# Interface mutations in a minibinder against ribonuclease P protein

The target is the ribonuclease P protein component from Paenibacillaceae.

Target sequence: MHREYRLAKREDFNHVYRRGKSVANQQFVLYAMAQPKQEHFRLGVSVSKKIGNAVVRNRIRRMMKEIVRLHIPEIDGGVDFIIIARKPAADLEYAQMEKSIMHVLKRAKLRENGRPGERRAEPRSGE

Starting binder sequence: DEERLGAMKRLMTAYLADELTREELIRALAEYGATEAEVRRFIRASERGEPLDFEGYVRRWLRRR

Co-folded model of the target and the binder:
Amino acid sequence: MHREYRLAKREDFNHVYRRGKSVANQQFVLYAMAQPKQEHFRLGVSVSKKIGNAVVRNRIRRMMKEIVRLHIPEIDGGVDFIIIARKPAADLEYAQMEKSIMHVLKRAKLRENGRPGERRAEPRSGE
Amino acid sequence: DEERLGAMKRLMTAYLADELTREELIRALAEYGATEAEVRRFIRASERGEPLDFEGYVRRWLRRR
């Protein structure tokens, strides 16, 4: 993945952990922090130590990065986000992992842009 | 308060990543005022594979006076 899409500095990871919104599904935890001046998202990837040894964790990390890379046009810019693989992610084939990552991005509202007229109006006012 | 919220979210993350047991999470969040029943609701939602909004849980826990 190109360096402009990478969250590299530890302080940037710490900011996202501290200030970001957190959601999860069965296989992944996602932290997301708005960065409105930034043209491109930046991705951090973390794999739970409980998933397996270094070989297993590196493979999962590579798959996660590749999935996000192939979906760059579908993911909102102006955000830093971290995806953390939970132990059940180790059991996923590539296609299943792709579906799960896209699902958690949708839950974090990072991929539902591009259809302005589809939303049933304003954000729910009950917020 | 930002520090408390962040610390609680990291504990929840550690549990979901299997770095804490259920019981360890309950004990750790109790230090921040979350009851066992409240934390078990979060745990059950996670076990059902429900999408989890961490801030929603923590805000509810901190507001319960």

All structures and effects described here are computational predictions, not measurements.

## Contacts along target residues 22–24

Round 1 introduces F54L, which is predicted to be beneficial. Binder Phe54, in helix 4, forms a backbone-to-backbone hydrogen bond with target Ser22 and lies against Ser22, Val23, Ala24 and Val29, all strand residues. Leucine keeps the hydrogen bond but packs only against Ser22. The smaller, nonaromatic side chain may sit more comfortably beside the paired backbones, despite covering less surface. F54L becomes the running best.

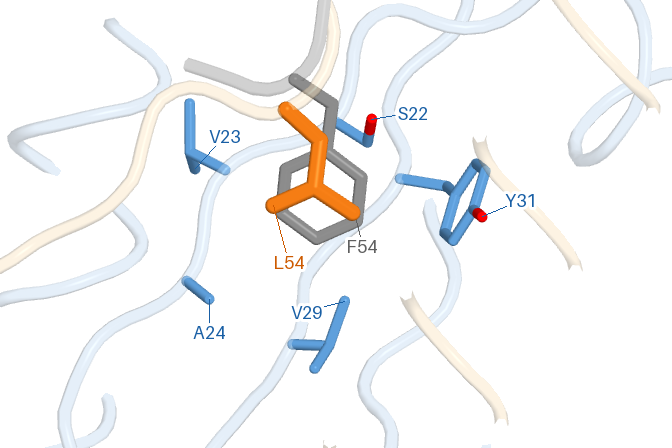
F54L with target Ser22, Val23, Ala24, Val29 and Tyr31, showing the old side chain in gray, the new one in orange and target residues in blue. These views use one predicted model apiece and draw its polar contacts as dashes; the text goes by what most predictions agree on, which may be fewer bonds.

Round 2 tests L52Y, and predicted affinity falls sharply. Binder Leu52, in the loop before helix 4, rests on target Ala24 and shares a backbone hydrogen bond with it. Tyrosine loses both interactions and only grazes target Val23 and Ala24, suggesting that its bulky, polar-tipped ring fits poorly against the strand. Leu52 is retained.

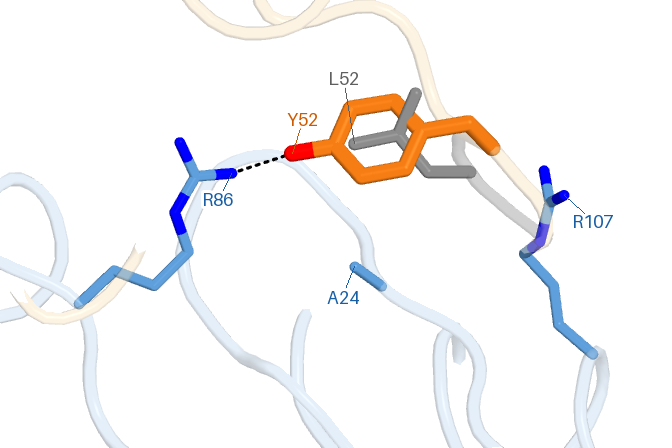
L52Y with target Ala24, Arg86 and Arg107.

In round 3, G6A/D53W is predicted to boost binding greatly. In binder helix 1, Gly6 hardly reaches target Arg18, whereas alanine packs against it and is also the better helix former. In the binder loop, Asp53 skims target Ser22 and Val23, while tryptophan rests on Ser125 near the target's C-terminus. Added nonpolar surface may help at either site, but the two contributions cannot be separated. Both mutations enter the running best.

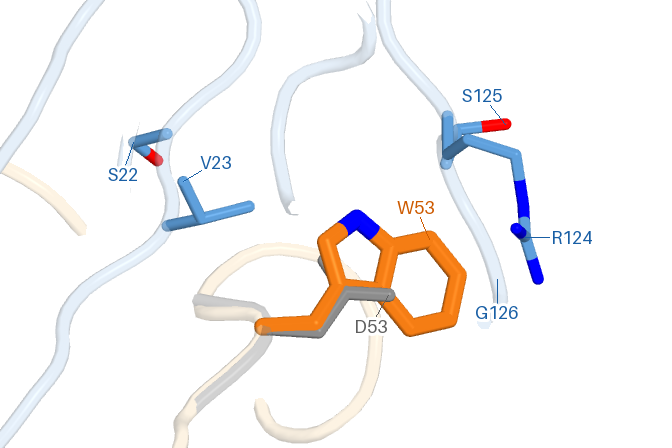
D53W with target Ser22, Val23, Arg124, Ser125 and Gly126.

## Helix 1, the loops and the start of helix 4

Round 4 combines K9E/D18E, which is predicted to be strongly deleterious. Binder Lys9, in helix 1, hydrogen-bonds to the backbone of target Gly20 and, through its own backbone, to Tyr31. Binder Asp18, in the following loop, lies against target Lys50. The variant cannot be placed reliably, so its contacts are unknown. Glutamate cannot donate a hydrogen bond to a backbone carbonyl as lysine does, which is one plausible cause, although D18E may contribute. Neither is kept.

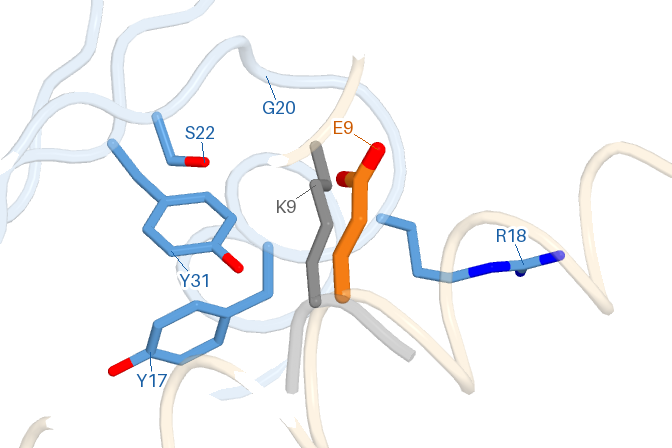
K9E with target Tyr17, Arg18, Gly20, Ser22 and Tyr31.

Round 5 makes the reversion L54F, and predicted affinity falls. Phenylalanine keeps the backbone bond and packing at target Ser22 and again reaches Ala24 and Val29, but neighboring binder Glu55 loses a hydrogen bond to Ser22. The ring's extra packing may come at the expense of nearby polar geometry. The ranking agrees with round 1, and Leu54 stays.

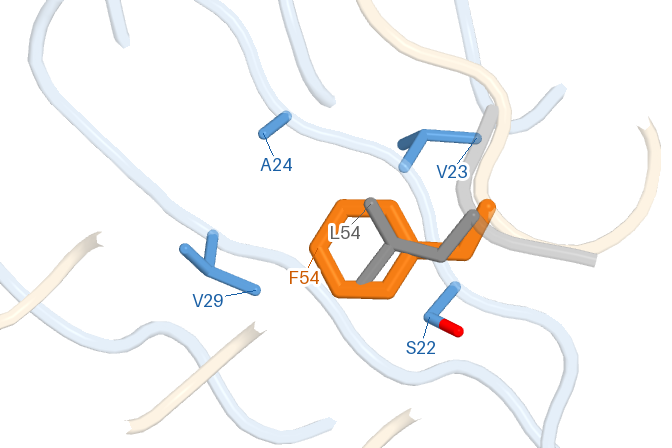
L54F with target Ser22, Val23, Ala24 and Val29.

The round 6 pair, A17S/P51V, is predicted to be beneficial. At the end of binder helix 1, serine makes the same backbone hydrogen bond to target Ser48 as alanine. In the binder loop, valine meets target helix residue Arg107 as proline does, and binder Trp53 now packs against that arginine too. Removing proline's constraint may let the loop bring the indole to Arg107, a favorable partner for aromatic rings, but neither mutation is tested alone. Both are carried forward.

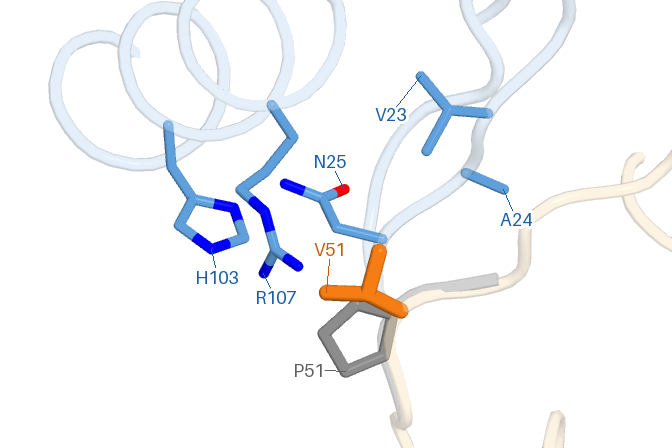
P51V with target Val23, Ala24, Asn25, His103 and Arg107.

With W53L/L54G in round 7, predicted affinity drops steeply. In the running best, binder Trp53 spans target Val23 and Arg107, while binder Leu54 packs and pairs with target Ser22. No dependable binding arrangement emerges for the variant. Both mutations remove nonpolar surface, and glycine may also loosen the start of helix 4. The pair is discarded.

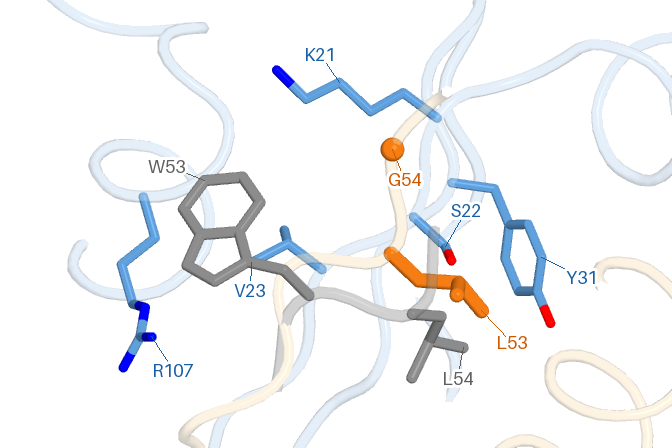
W53L/L54G with target Lys21, Ser22, Val23, Tyr31 and Arg107.

Round 8 introduces L16R/E19F, which is predicted to diminish binding severely. Binder Leu16, in helix 1, sits against target Val29 and Arg86, with a hydrogen bond from its backbone to the latter. Binder loop residue Glu19 only brushes target Ser48 and Lys50. The variant's placement is uncertain, but arginine at position 16 would put positive charge beside a valine and another arginine, while E19F removes an acid near a lysine. The running best is unchanged.

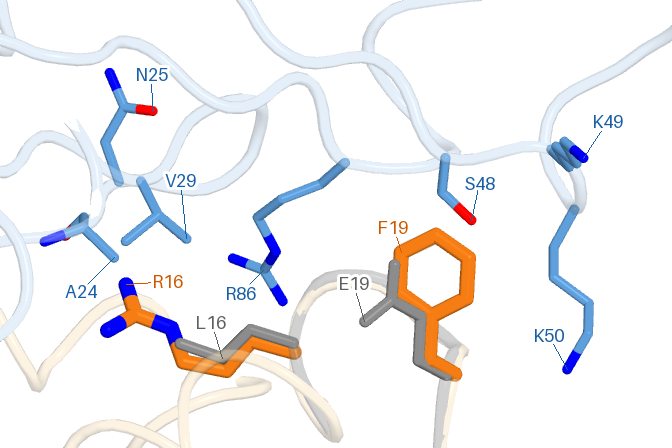
L16R/E19F, overlaid on the earlier design's pose, with target residues including Val29, Ser48, Lys50 and Arg86.

In round 9, K9I/D18Q is predicted to be highly deleterious. Binder Lys9 now hydrogen-bonds to target Ser22 as well as Gly20 and Tyr31, and binder Asp18 adds a backbone hydrogen bond to its packing on target Lys50. The mutant complex is too uncertain for contacts to be assigned. Isoleucine lacks lysine's reach and amino group, consistent with round 4, but position 18 again changes at the same time. Both mutations are dropped.

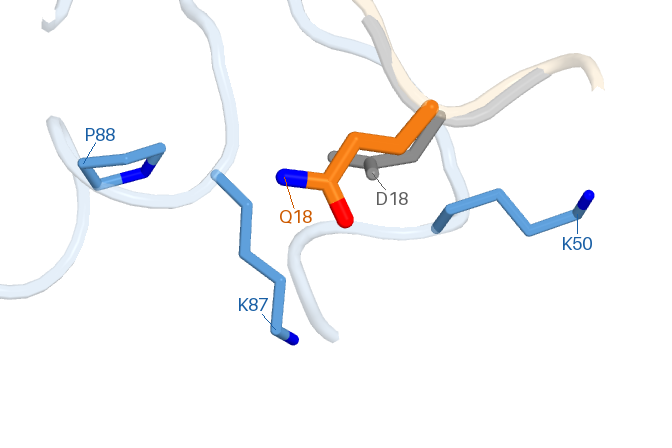
D18Q, overlaid on the earlier design's pose, with target Lys50, Lys87 and Pro88.

Round 10 tests R10K/E55M, with a large fall in predicted affinity. Binder Arg10, in helix 1, has only marginal contact with target Tyr31. Binder Glu55, in helix 4, lies against target Lys21 and Ser22 and hydrogen-bonds to both the backbone and side chain of Ser22. The variant has no well-defined position on the target. Losing the carboxylate seems a likelier cause than the conservative change at position 10, though this pair cannot establish that. Neither is adopted.

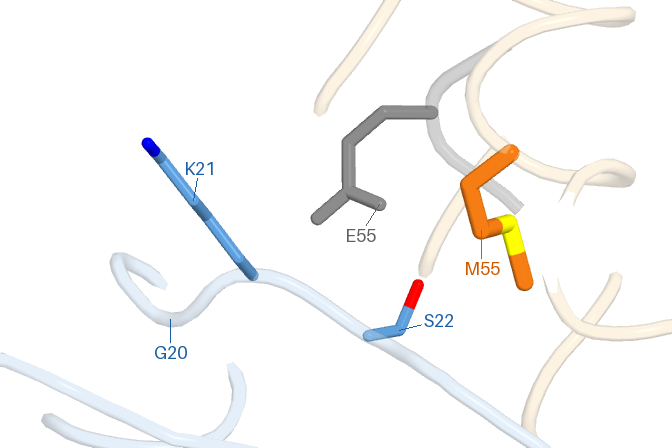
E55M with target Gly20, Lys21 and Ser22.

L52R/E55R, in round 11, is predicted to diminish binding greatly. It replaces the binder residues that hold the target strand at Ala24 and at Lys21 and Ser22, and no reliable complex results. Two more positive charges probably suit this basic target poorly, especially where one replaces an acid beside target Lys21. The running best stands.

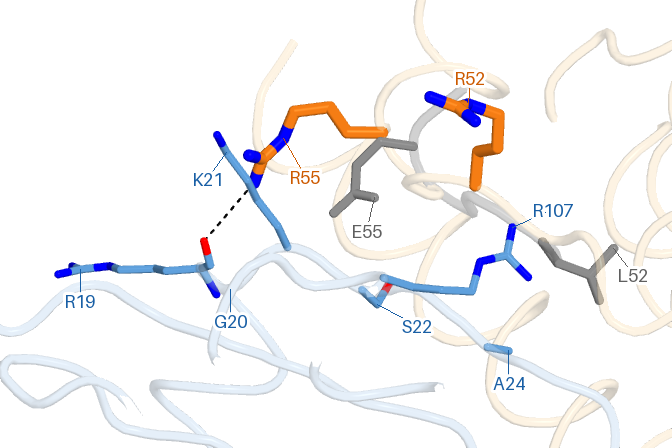
L52R/E55R with target residues including Arg19, Lys21, Ser22, Ala24 and Arg107.

Round 12 pairs V51P/L52T, and predicted affinity falls far below that of the running best. The restored binder proline touches target His103 as well as Arg107, and binder Trp53 gains contact with target Ser22. Binder Thr52 keeps the backbone bond to target Ala24 but no longer packs against it. Threonine may be too short and polar to replace leucine, and proline may restrict the loop. Val51 and Leu52 remain in the binder.

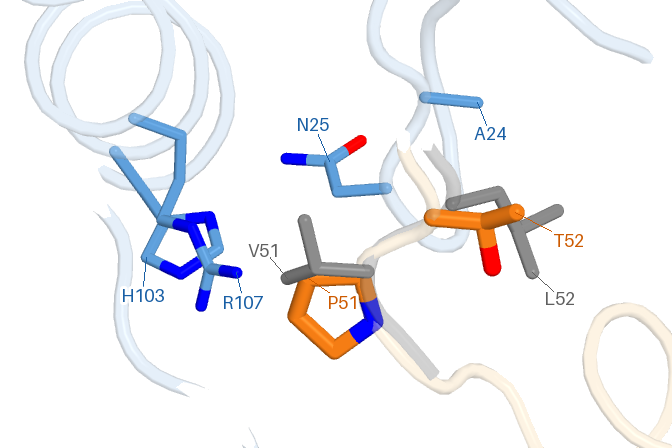
V51P/L52T, with the old binder overlaid on the new pose, beside target Ala24, Asn25, His103 and Arg107.

In round 13, K9G/S17A is predicted to be strongly deleterious. Both helix 1 positions keep their backbone hydrogen bonds, to target Tyr31 and Ser48 respectively, and binder Thr13 gains packing on target Val29. Glycine, however, gives up lysine's bonds to target Gly20 and Ser22 and may weaken the helix. This again points toward the lysine side chain, without excluding a role for binder Ser17. The pair is not kept.

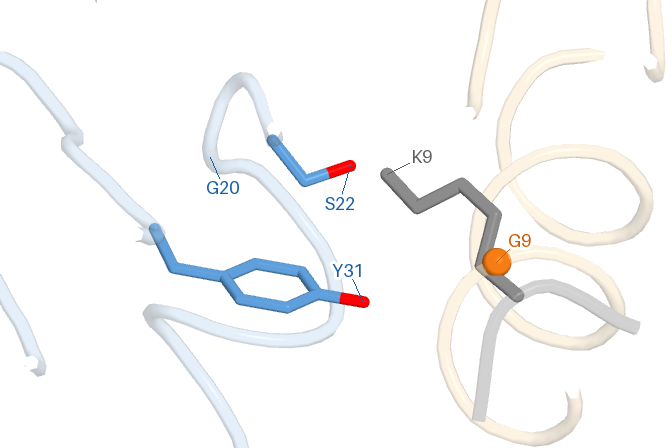
K9G with target Gly20, Ser22 and Tyr31.

## Around target Arg86 and the strand surface

Round 14 introduces G49R, which is predicted to diminish binding. Binder Gly49, in the loop after helix 3, scarcely meets target Gln26, whereas arginine packs against it and forms a hydrogen bond. Binder Thr13, Asp18 and Glu19 also gain packing on target Val29, Lys87 and Ser48, respectively. However, binder Ser46 loses its hydrogen bond to target Arg86, and binder Leu52 its packing on target Ala24. Replacing the flexible glycine may shift the loop, trading these contacts for less useful ones. Gly49 stays.

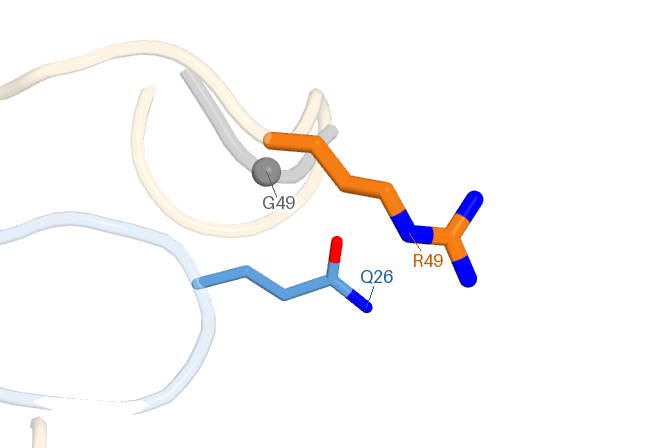
G49R with target Gln26.

For S46Y/L54I in round 15, predicted affinity falls sharply. In binder helix 3, Tyr46 hydrogen-bonds to target Arg86 as serine does and adds packing. Binder Ile54 still touches target Ser22 but loses the backbone pairing. Also lost are the packing of binder Ala6 and Leu52 on target Arg18 and Ala24, and the backbone bond from binder Lys9 to target Tyr31. Either the larger ring or isoleucine's β-branch could displace the binder this broadly. Both are rejected.

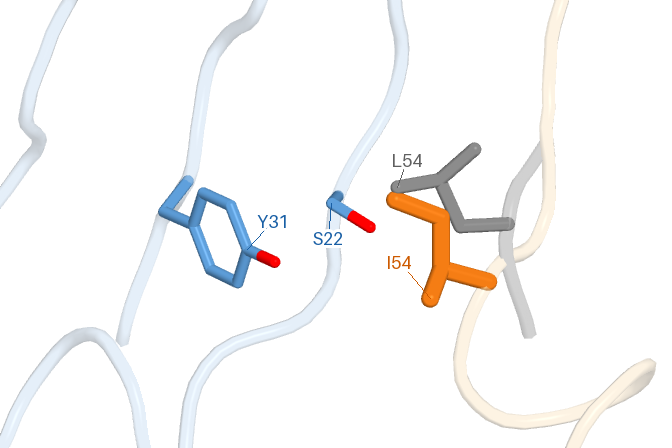
L54I with target Ser22 and Tyr31.

Round 16 tests L16S/S17N, predicted to be severely deleterious. These positions end binder helix 1, where Leu16 covers target Val29 and Arg86 and the backbone of Ser17 bonds to target Ser48. The variant's binding mode is unresolved. Serine would remove most of leucine's nonpolar surface, which fits round 8, although neither round isolates position 16. The running best is retained.

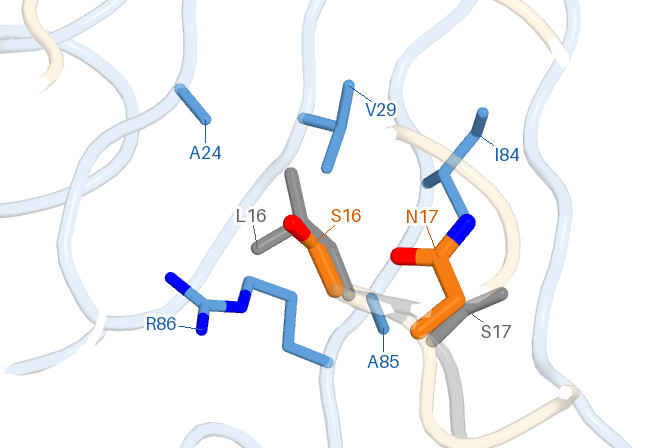
L16S/S17N, overlaid on the earlier design's pose, with target Ala24, Val29, Ile84, Ala85 and Arg86.

In round 17, E55Y lowers predicted affinity. Tyrosine makes only glancing contact with target Ser22, giving up glutamate's hydrogen bonds there and its packing on target Lys21. A new hydrogen bond from binder Asp18 to the backbone of target Lys87 apparently does not compensate. This single mutation supports a preference for a carboxylate at position 55, and Glu55 is kept.

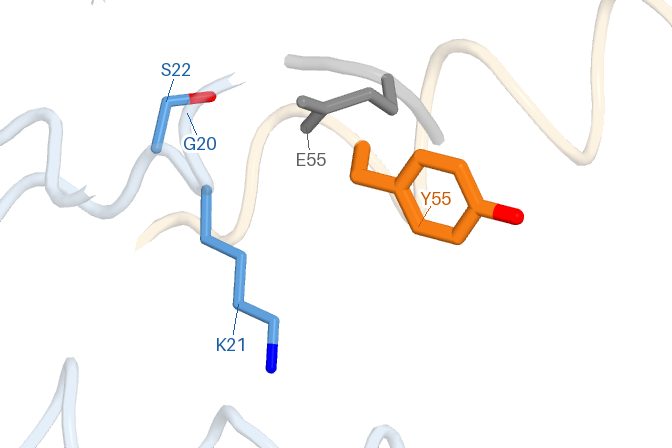
E55Y with target Gly20, Lys21 and Ser22.

Round 18 combines V39T/L54T and is predicted to diminish binding greatly. Binder position 39, in helix 3, has no persistent target contact with either side chain, so any effect there is probably indirect. Binder Thr54 keeps the backbone bond to target Ser22 and exchanges leucine's packing for another hydrogen bond. Meanwhile binder Glu55 loses a bond to Ser22, and binder Trp53 leaves target Arg107. Threonine may compete with Glu55 or reposition the segment. Neither mutation is carried forward.

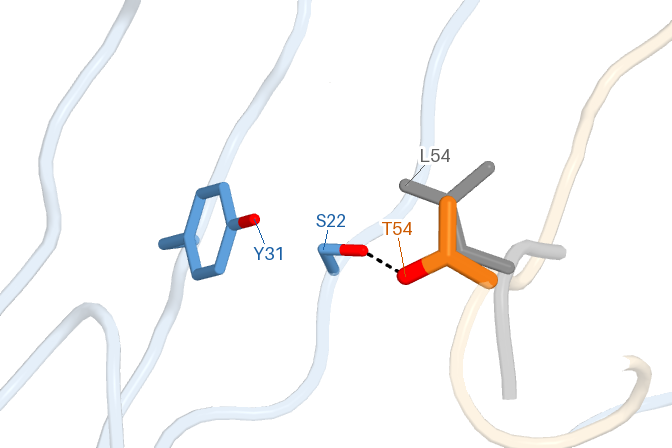
L54T with target Ser22 and Tyr31.

With L52F/E55S in round 19, predicted affinity declines steeply. Binder Phe52 preserves both the backbone bond and the packing at target Ala24. Binder Ser55 hardly reaches target Ser22, and binder Ser46 loses its bond to target Arg86. The missing glutamate contacts offer an explanation consistent with round 17, though the larger ring at position 52 may add to the loss. The running best is unchanged.

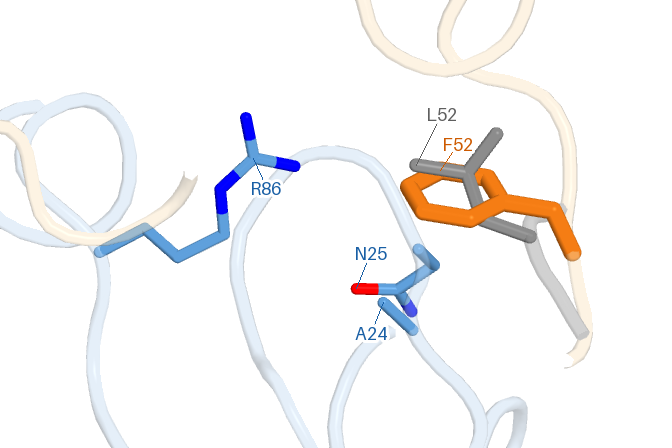
L52F with target Ala24, Asn25 and Arg86.

## The whole interface

The best design overall is that of round 6, carrying G6A/A17S/P51V/D53W/F54L. Its predicted binding is far better than that of the starting design, and its interface is modelled with confidence.

Final binder sequence: DEERLAAMKRLMTAYLSDELTREELIRALAEYGATEAEVRRFIRASERGEVLWLEGYVRRWLRRR

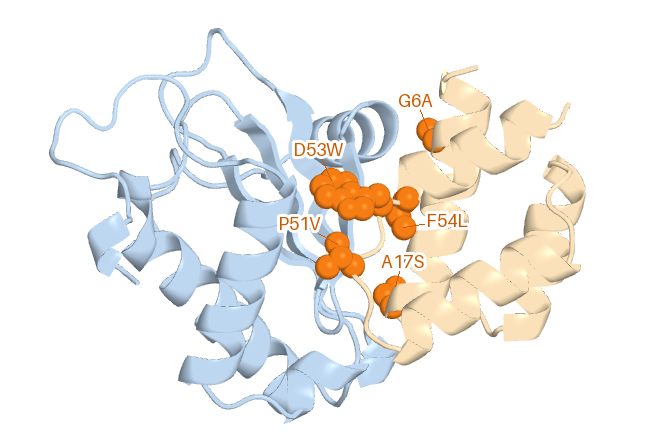
The final complex, with the target in pale blue, the binder in pale orange and side chains that differ from the start as orange spheres.

The predictions favor a binder whose residues 52–55 follow the target strand from Ala24 to Lys21, with backbone hydrogen bonds at positions 52 and 54. Leucine is the preferred side chain among those tried at both, and glutamate at 55 supplies hydrogen bonds to target Ser22 beside the positive Lys21. Binder Val51 and Trp53 present nonpolar and aromatic surface to target Arg107, although each is introduced as part of a pair.

In binder helix 1, the favored arrangement has alanine at 6 against target Arg18, a long lysine donor at 9 reaching target Gly20 and Ser22, and a hydrophobic leucine at 16 over target Val29 and Arg86. These preferences also rest on paired mutations. Binder Glu3, Thr13, Ser17, Asp18 and Ser46 add polar contacts with target Arg18, Tyr31, Ser48, Lys50 and Arg86, respectively.

The predictions disfavor tyrosine at binder position 52 or 55, phenylalanine at 54 and arginine at 49. They also disfavor the combinations that remove binder Lys9, make position 16 or 52 polar, or put glycine or a β-branched residue at 54. On this surface, preserving the strand pairing and its neighboring contacts is predicted to matter more than adding contacts elsewhere.